The binder covered a patch of the target, a thiamine-binding protein domain-containing protein, where a helix rich in alanine and leucine lay beside several strands and their connecting loops. The starting design, an 89-residue minibinder, met this surface mainly through its second helix.

Target sequence: MLAELSIVPLGRGEHLASAIAEVLDVVDRSGIRYKFTPCGTCLEGEWDEVMEVVRQCHARARQGSPHVMTTLRIEDEAGENDKLTRNVTSVEEKLGRQLAEAGGIVR

Starting binder sequence: SDEKVKREGDKLYIDVKKYDIRMIIDKKNRTMTADLTEDGKEKFMKDMGIPESFVSAVIAQGFFGPNALKLGFLKADEFDEDYLVIINN

The two are predicted to dock like this:
């Protein structure tokens, strides 16, 4: 299962960046397969594994902000896995360059 | 707010002086770029508590996408997921 997670803690850019940094640390420490993108974080794993990471990310954002908007987009295709690698590589090949950040996401 | 924002036609210039980050959102060409200095990047990494490999993602997600709407940089009809985002760090 592939999920795109977007967390919007209400605040200014500088405050917002700190909140985002805390959320990305939760993702990294979780041990789940992930890619950071400009618009959100892609997670790949089993349903319960992904949803637990989503819960933890939202909870961490709520510790620093009383108002958090969390958006989750799920792509779940029977018999398919490792979409993070294929999707990121395909975007890089089409753009003809290596993305310097946690890879681009195919939208 | 630490940002200085200047709007010029289809372009939005955002200067985050605390971290020496300069960003440009080009609504016509659907691009967002950010340029960092080494000193600004080091200060940003320290203040955010992140390794260098996270810098681009934190800046992009912190200032762009849905957060650009919240910050008032873009209206709902000006944002989409097809923007090309480049963080020069």
């Amino acid at each position: 299962m592939l999920a795109e997670l977007s967390i919007v803690p209400l605040g200014r850019g500088e405050h917002l960046a700190s909140a985002i940094a805390e959320v990305l640390d939760v993702v990294d420490r979780s041990g789940i397969r992930y890619k950071f993108t400009p618009c959100g974080t892609c997670l790949e794993g089993e349903w319960d594994e992904v949803m637990e990471v989503v819960r933890q990310c939202h909870a961490r954002a709520r510790q620093g902000s009383p108002h958090v908007m969390t958006t989750l987009r799920i792509e779940d295709e029977a018999g398919e896995n490792d979409k993070l690698t294929r999707n990121v590589t395909s975007v890089e090949e089409k753009l003809g360059r290596q993305l310097a950040e946690a890879g681009g996401i195919v939208r | 707010s630490d940002e200085k924002v200047k709007r010029e036609g289809d372009k939005l210039y955002i200067d985050v002086k605390k971290y020496d980050i300069r960003m440009i959102i080009d609504k016509k060409n659907r691009t967002m770029t950010a340029d960092l200095t080494e000193d600004g990047k080091e200060k940003f990494m320290k203040d955010m508590g992140i390794p260098e490999s996270f810098v681009s993602a934190v800046i992009a997600q912190g200032f762009f996408g849905p957060n650009a709407l919240k910050l008032g940089f873009l209206k709902a009809d000006e944002f989409d997921e097809d923007y090309l985002v480049i963080i020069n760090n």

Structures and effects on binding alike were computed from a model's view of the interface, and none was measured. Each variant was built on and compared with the reference, meaning the best design up to that point.

## Variant 1: V58E+E81R

V58E+E81R ranked far worse than the starting design. Val58, in the binder's second helix, had rested against target Ala17 and Ala21, while binder loop residue Glu81 lay near the like charge of target Glu4. The variant could not be placed reliably. A charge against the alanines may have outweighed any relief near Glu4, but the substitutions were not separated.

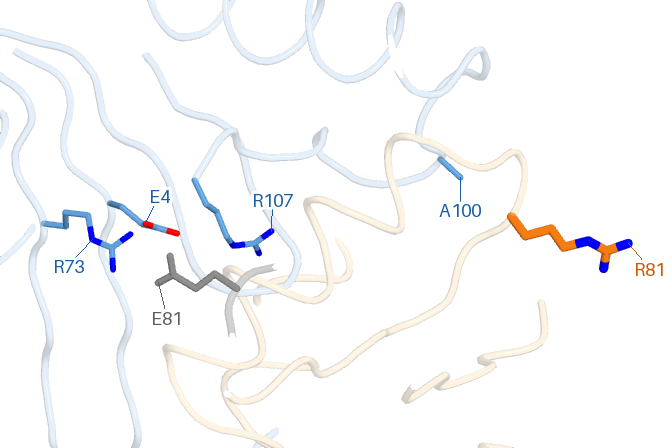
E81R overlaid on the reference pose near target Glu4 and Arg73, with the old side chain gray, the new one orange and target residues blue. These views use one predicted model apiece and draw its polar contacts as dashes; the text counts only contacts that most of the models share.

## Variant 2: Y19K

Y19K was a far poorer predicted binder. Tyr19 sat in a binder loop without consistently touching the target, yet the lysine version had no dependable binding mode. The contacts did not explain this; the ring may have supported the binder's own fold.

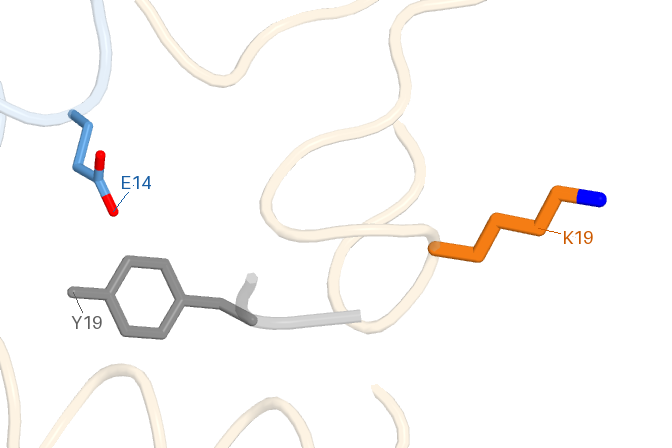
Y19K overlaid on the reference pose, with target Glu14.

## Variant 3: G62I+D82W

With G62I+D82W, the design ranked much worse. Gly62 in the binder's second helix had only grazed target Leu16 and Ile20, and binder loop residue Asp82 had no lasting contact. The new placement was uncertain. A branched side chain could have crowded the target helix, although the tryptophan might also have been responsible.

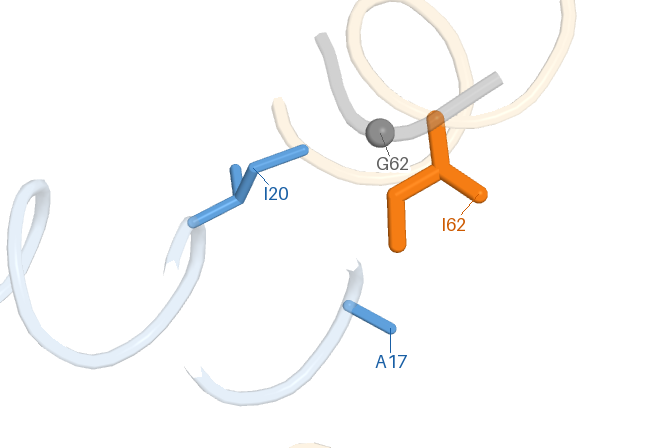
G62I beside target Ala17 and Ile20.

## Variant 4: F54Y

F54Y ranked far worse. Phe54, in the binder's second helix, had lain against target Leu24, Asp28 and Phe36, whereas tyrosine gave no trustworthy complex. The only chemical difference was a hydroxyl, which suggested that a polar extension of the rigid ring fitted badly into this largely hydrophobic spot.

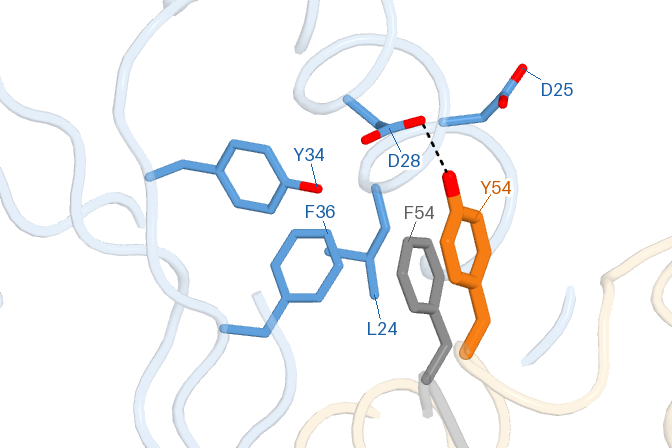
F54Y among target Leu24, Asp28 and Phe36.

## Variant 5: K70Y+E81R

K70Y+E81R made a much poorer predicted binder. Lys70 of the binder's second helix had leaned on target Val8 and Leu10, presumably through its hydrocarbon stem, and no new contacts could be assigned with confidence. Reversing the charge near target Glu4 had again accompanied a large loss, but its share remained unknown.

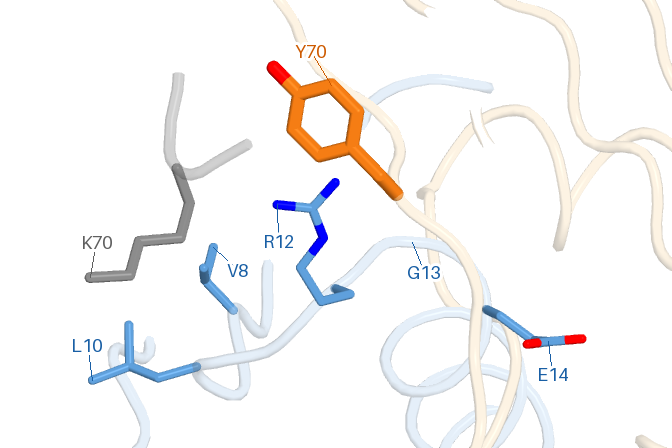
K70Y superimposed on the reference pose near target Val8 and Leu10.

## Variant 6: Q61Y

Q61Y ranked far worse than the reference. From the binder's second helix, Gln61 had hydrogen-bonded to target Thr41 and the backbone of Thr37 and Gly40, while touching Pro38 and Gly40. Tyrosine left the docking unresolved. An amide can both donate and accept hydrogen bonds, and a bulky phenol probably could not reproduce its geometry.

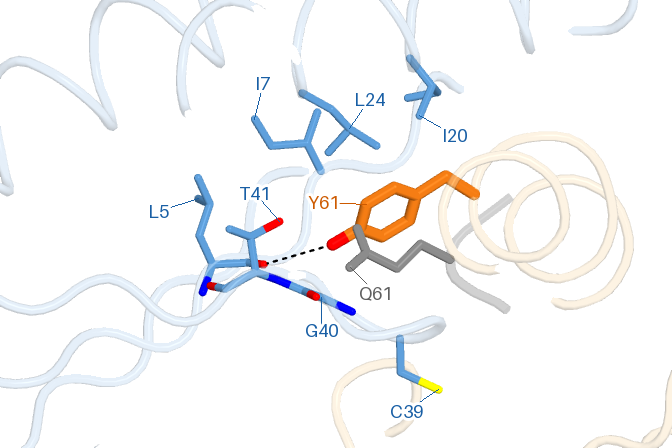
Q61Y with target Ile20, Leu24, Gly40 and Thr41.

## Variant 7: F64T

F64T was a poorer predicted binder. Phe64, also in the binder's second helix, had covered Cys39 in a target loop, and the variant had no secure placement. Threonine, being smaller and more polar, likely offered that loop too little nonpolar surface.

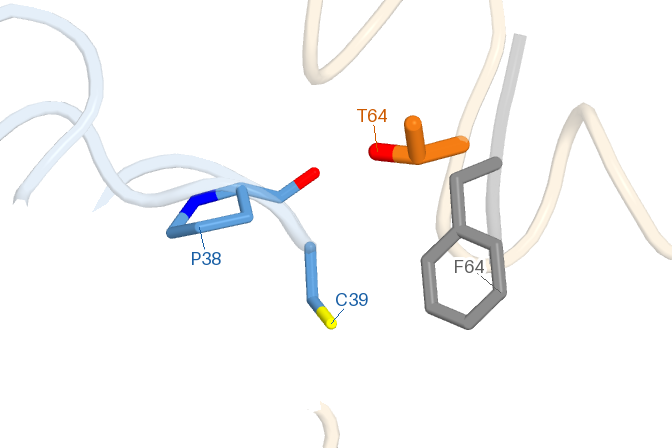
F64T next to target Pro38 and Cys39.

## Variant 8: V58W

V58W ranked much worse. Binder Val58 had fitted against target Ala17 and Ala21, but no convincing arrangement emerged with tryptophan. Alanines let helices approach closely, so there was probably little room for an indole.

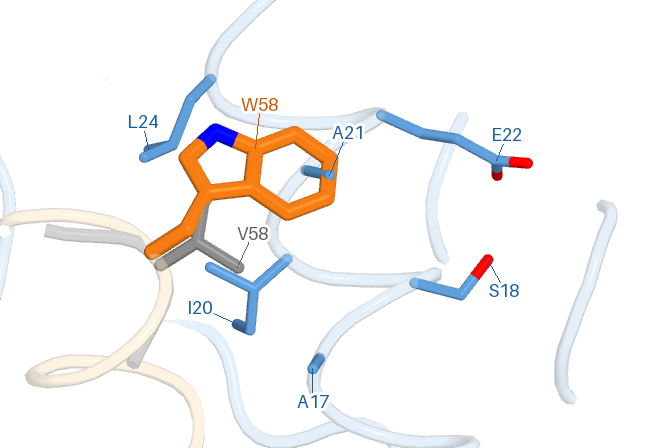
V58W overlaid on the reference pose by target Ala17, Ile20 and Ala21.

## Variant 9: A57E+L84F

The pair A57E+L84F ranked worse. Ala57 in the binder's second helix had touched target Phe36, while binder strand residue Leu84 merely brushed target Arg97. The variant's contacts were too uncertain to read. A carboxylate against an aromatic ring was a plausible cost, though either substitution could have mattered.

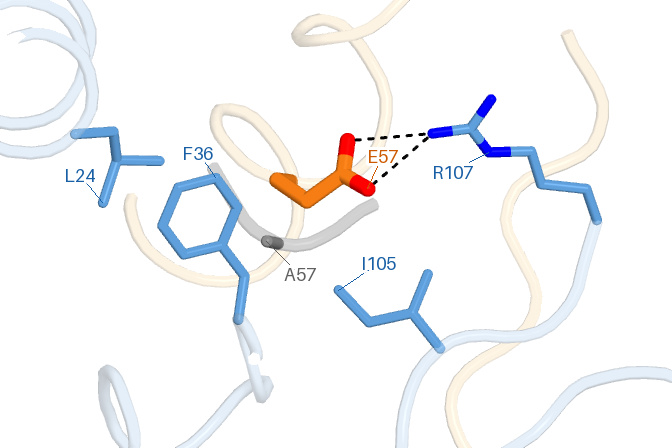
A57E near target Leu24 and Phe36.

## Variant 10: F44K

F44K gave a far poorer predicted binder. Phe44, in the binder's first helix, had met target Ala17, and the lysine version could not be docked with confidence. Replacing the ring with a charge may have disturbed that contact, the binder's own packing, or both.

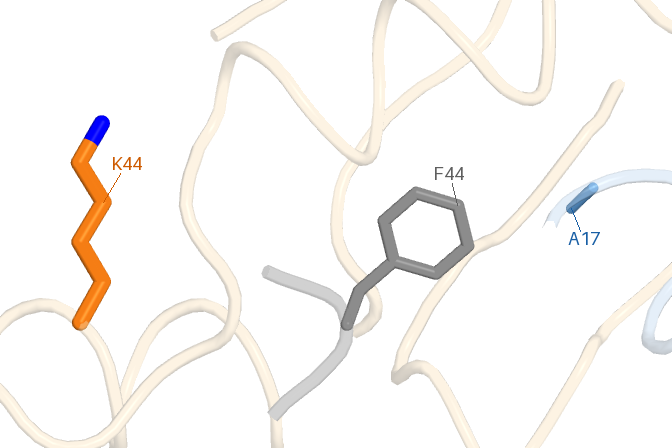
F44K superimposed on the reference pose beside target Ala17.

## Variant 11: Y19R+Q61T

Y19R+Q61T ranked far worse, leaving the starting design as the reference. No reliable complex was predicted. Threonine was probably too short to reach the target backbone as binder Gln61 had. However, replacing binder Tyr19 alone had already been costly despite its lack of steady contact, so the loss could not be pinned on either position.

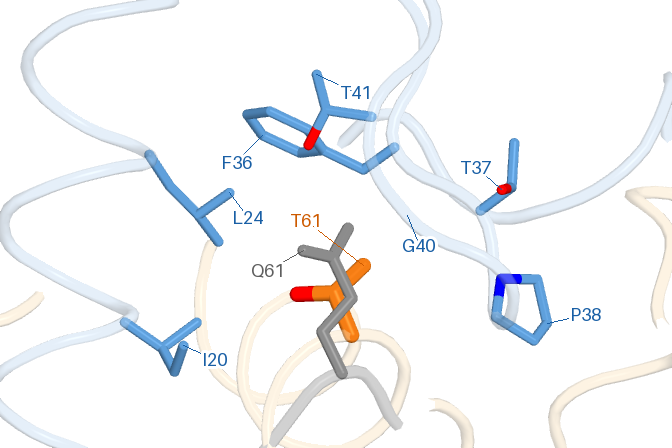
Q61T facing target Thr37, Pro38, Gly40 and Thr41.

## Variant 12: G65K

G65K ranked better and became the reference. Gly65, in the binder's second helix, had scarcely reached target Cys39. Lysine hydrogen-bonded to target Ser6 and the Cys39 backbone and lay along Val8. Its nonpolar stem and polar tip appeared to suit this mixed surface.

The binder also shifted, bringing its Gln61 against target Ile20 and its Leu69 against target Val8. In exchange, binder Ala57 left target Phe36, binder Asn67 left Val8, and Gln61 lost its hydrogen bond to target Thr41.

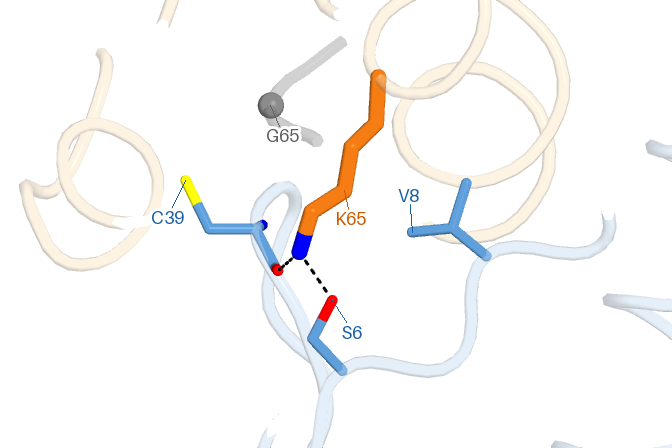
G65K with target Ser6, Val8 and Cys39.

## Variant 13: L69V+I86T

L69V+I86T was a better predicted binder, and both substitutions were carried forward with G65K. In the binder's second helix, Leu69 had touched target Val8 and Met69; valine touched Val8 and Leu10. Binder strand position 86 had no steady contact before or after. Elsewhere, binder Ala57 regained target Phe36, and binder Pro66 lost Val8. A compact valine may have seated the helix better, but an indirect effect of the threonine could not be excluded.

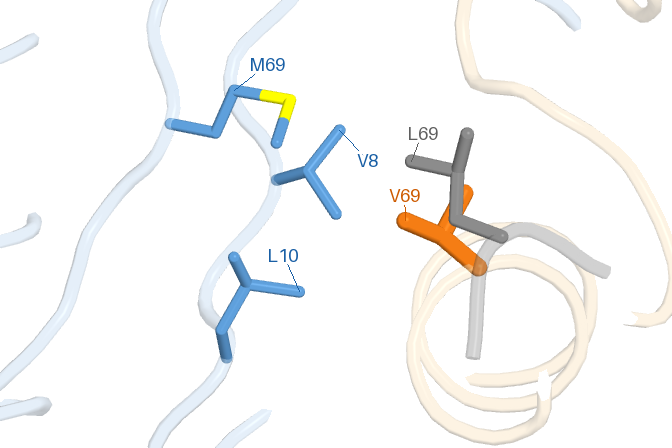
L69V beside target Val8, Leu10 and Met69.

## Variant 14: V58E+V85L

V58E+V85L ranked far worse than the updated reference. Binder Val58 had faced target Ala17 and Ala21, and Val85, on a binder strand, had touched target Pro38. The variant's placement was unreliable. Glutamate at 58 was never tried alone, but this result and V58W were both consistent with a need for a small nonpolar residue there.

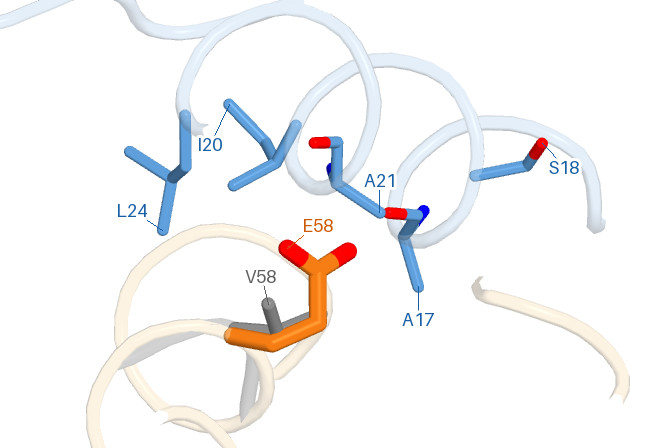
V58E overlaid on the reference pose near target Ala17 and Ala21.

## Variant 15: F54V

F54V ranked about the same and was not kept. Valine retained target Phe36 but gave up Leu24 and Asp28, and binder Ile50 and Val58 lost contact with target Ala21. The aromatic ring thus seemed dispensable when its replacement was nonpolar, even at the price of some packing.

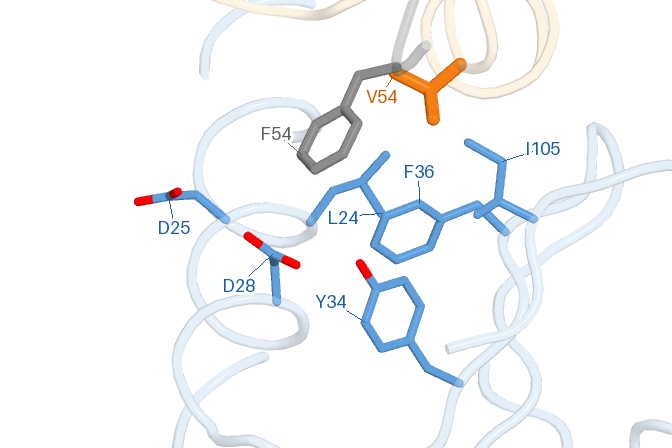
F54V with target Leu24, Asp28 and Phe36.

## Variant 16: G62W

G62W produced a poorer predicted binder. Where binder Gly62 had skimmed target Leu16, Ala17 and Ile20, tryptophan pressed against Pro9, Ile20 and Val23. The binder moved: its Met48 traded target Ser18 for Ile20 and its Ile50 left target Ala21, while its Ala57 and Pro66 picked up target Thr37 and Val8, respectively. Despite the new contacts, the bulk probably forced a less favorable fit, in keeping with the earlier variant containing G62I.

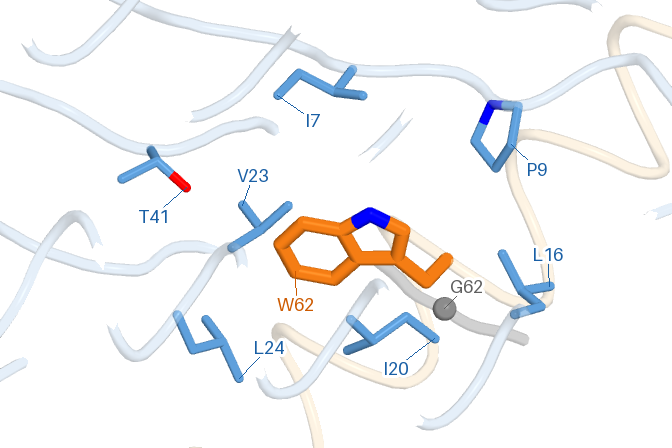
G62W among target Pro9, Ile20 and Val23.

## Variant 17: D2S

D2S left the ranking essentially unchanged and was not carried forward. Asp2, in a loop at the binder's amino terminus, had been close to the like charge of target Glu14, which serine only brushed. Any repulsion removed was apparently minor, perhaps because water already screened it.

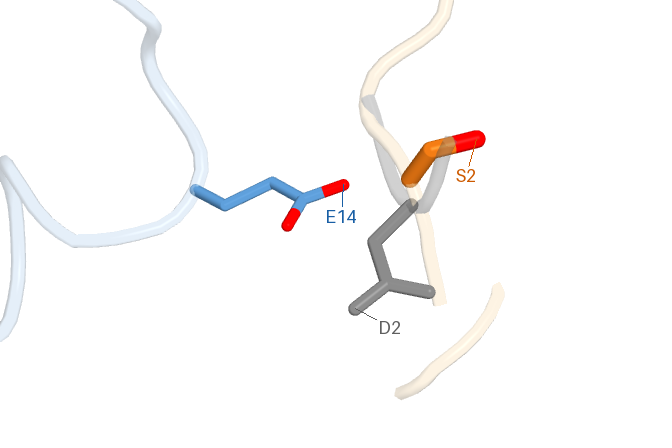
D2S near target Glu14.

## Variant 18: M48D

M48D ranked worse. Met48 in the binder's first helix had spanned target Ala17, Ser18 and Ala21, whereas aspartate reached only Ser18. The pose changed, with binder Phe54 meeting target Asp25 and binder Asp2 moving away from target Glu14. A short, charged side chain was likely a poor cover for this alanine-rich face.

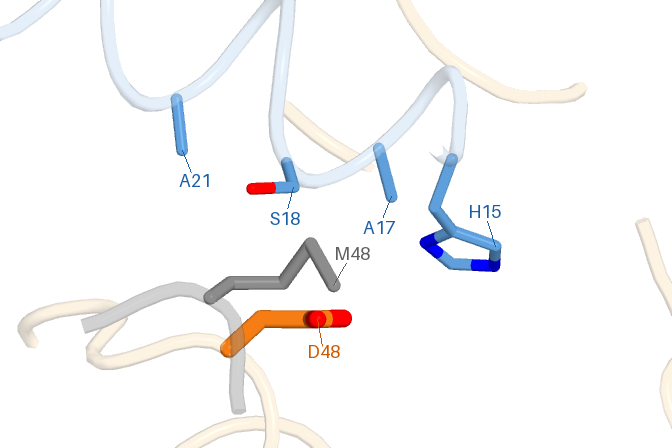
M48D against target Ala17, Ser18 and Ala21.

## Variant 19: F54M

F54M was a better predicted binder and became the reference. Binder Phe54 had contacted target Leu24, Asp28 and Phe36, and methionine kept only Leu24. Binder Gln61, however, gained packing against Leu24 and recovered its hydrogen bond to target Thr41, while binder Phe64 met target Pro38. Binder Val58 lost target Ala17, and binder Asp2 no longer lay near target Glu14. A flexible nonpolar chain may have let the helix settle while still reaching Leu24, which valine had not done, and without tyrosine's rigid polar tip.

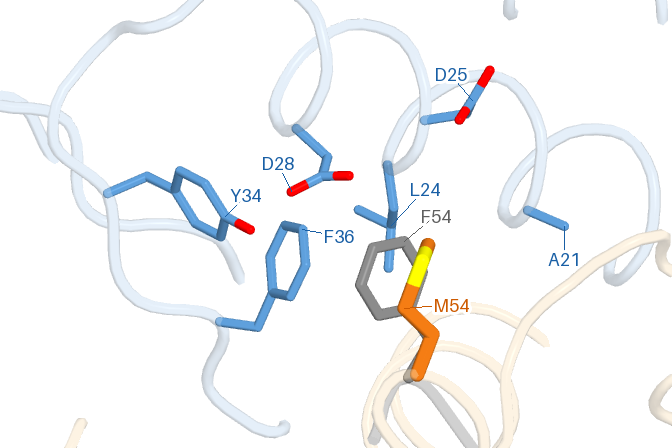
F54M beside target Leu24, Asp28 and Phe36.

## The resulting design

The best design overall carried F54M+G65K+L69V+I86T. It ranked far better than the start, and its interface was predicted with confidence.

Final binder sequence: SDEKVKREGDKLYIDVKKYDIRMIIDKKNRTMTADLTEDGKEKFMKDMGIPESMVSAVIAQGFFKPNAVKLGFLKADEFDEDYLVTINN

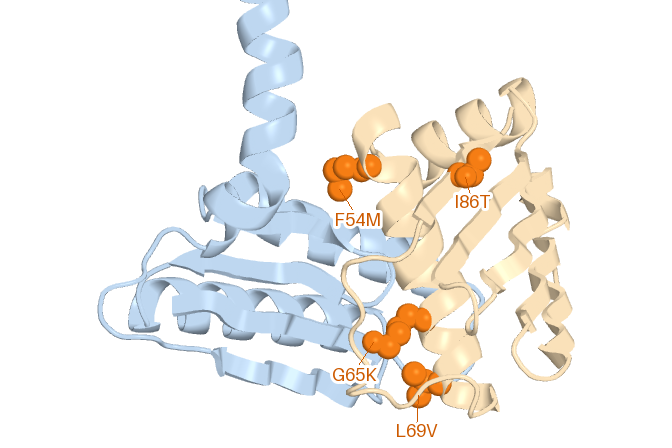
The whole final complex, with the target pale blue, the binder pale orange and side chains that differ from the start as orange spheres.

## What the predictions favored

The binder's second helix carried the core of the interface. The predictions favored glutamine at 61, bonding to target Thr41 and the Thr37 and Gly40 backbone, and lysine at 65, bridging target Ser6 and the Cys39 backbone. Around these they favored nonpolar binder residues: Met48 and a compact Val58 on the target's helical alanines, a flexible Met54 on target Leu24, and Phe64 on target Pro38. Small residues at binder positions 57 and 69 met target Phe36 and Val8, though the evidence for both came from paired substitutions.

A binder loop extended the final interface, with Ala76, Asp77, Phe79 and Glu81 on the target's strands and Tyr83 on its Pro38 and Cys39. Most of that loop went untested, and no variant reversing the charge of binder Glu81 ranked better.

The predictions argued against bulk at binder positions 58 and 62, tyrosine at 54, and replacing Gln61. They also disfavored the charged residues tried at 44 and 48, probably those at 57 and 58, and the loss of binder Tyr19, even though it made no steady contact with the target.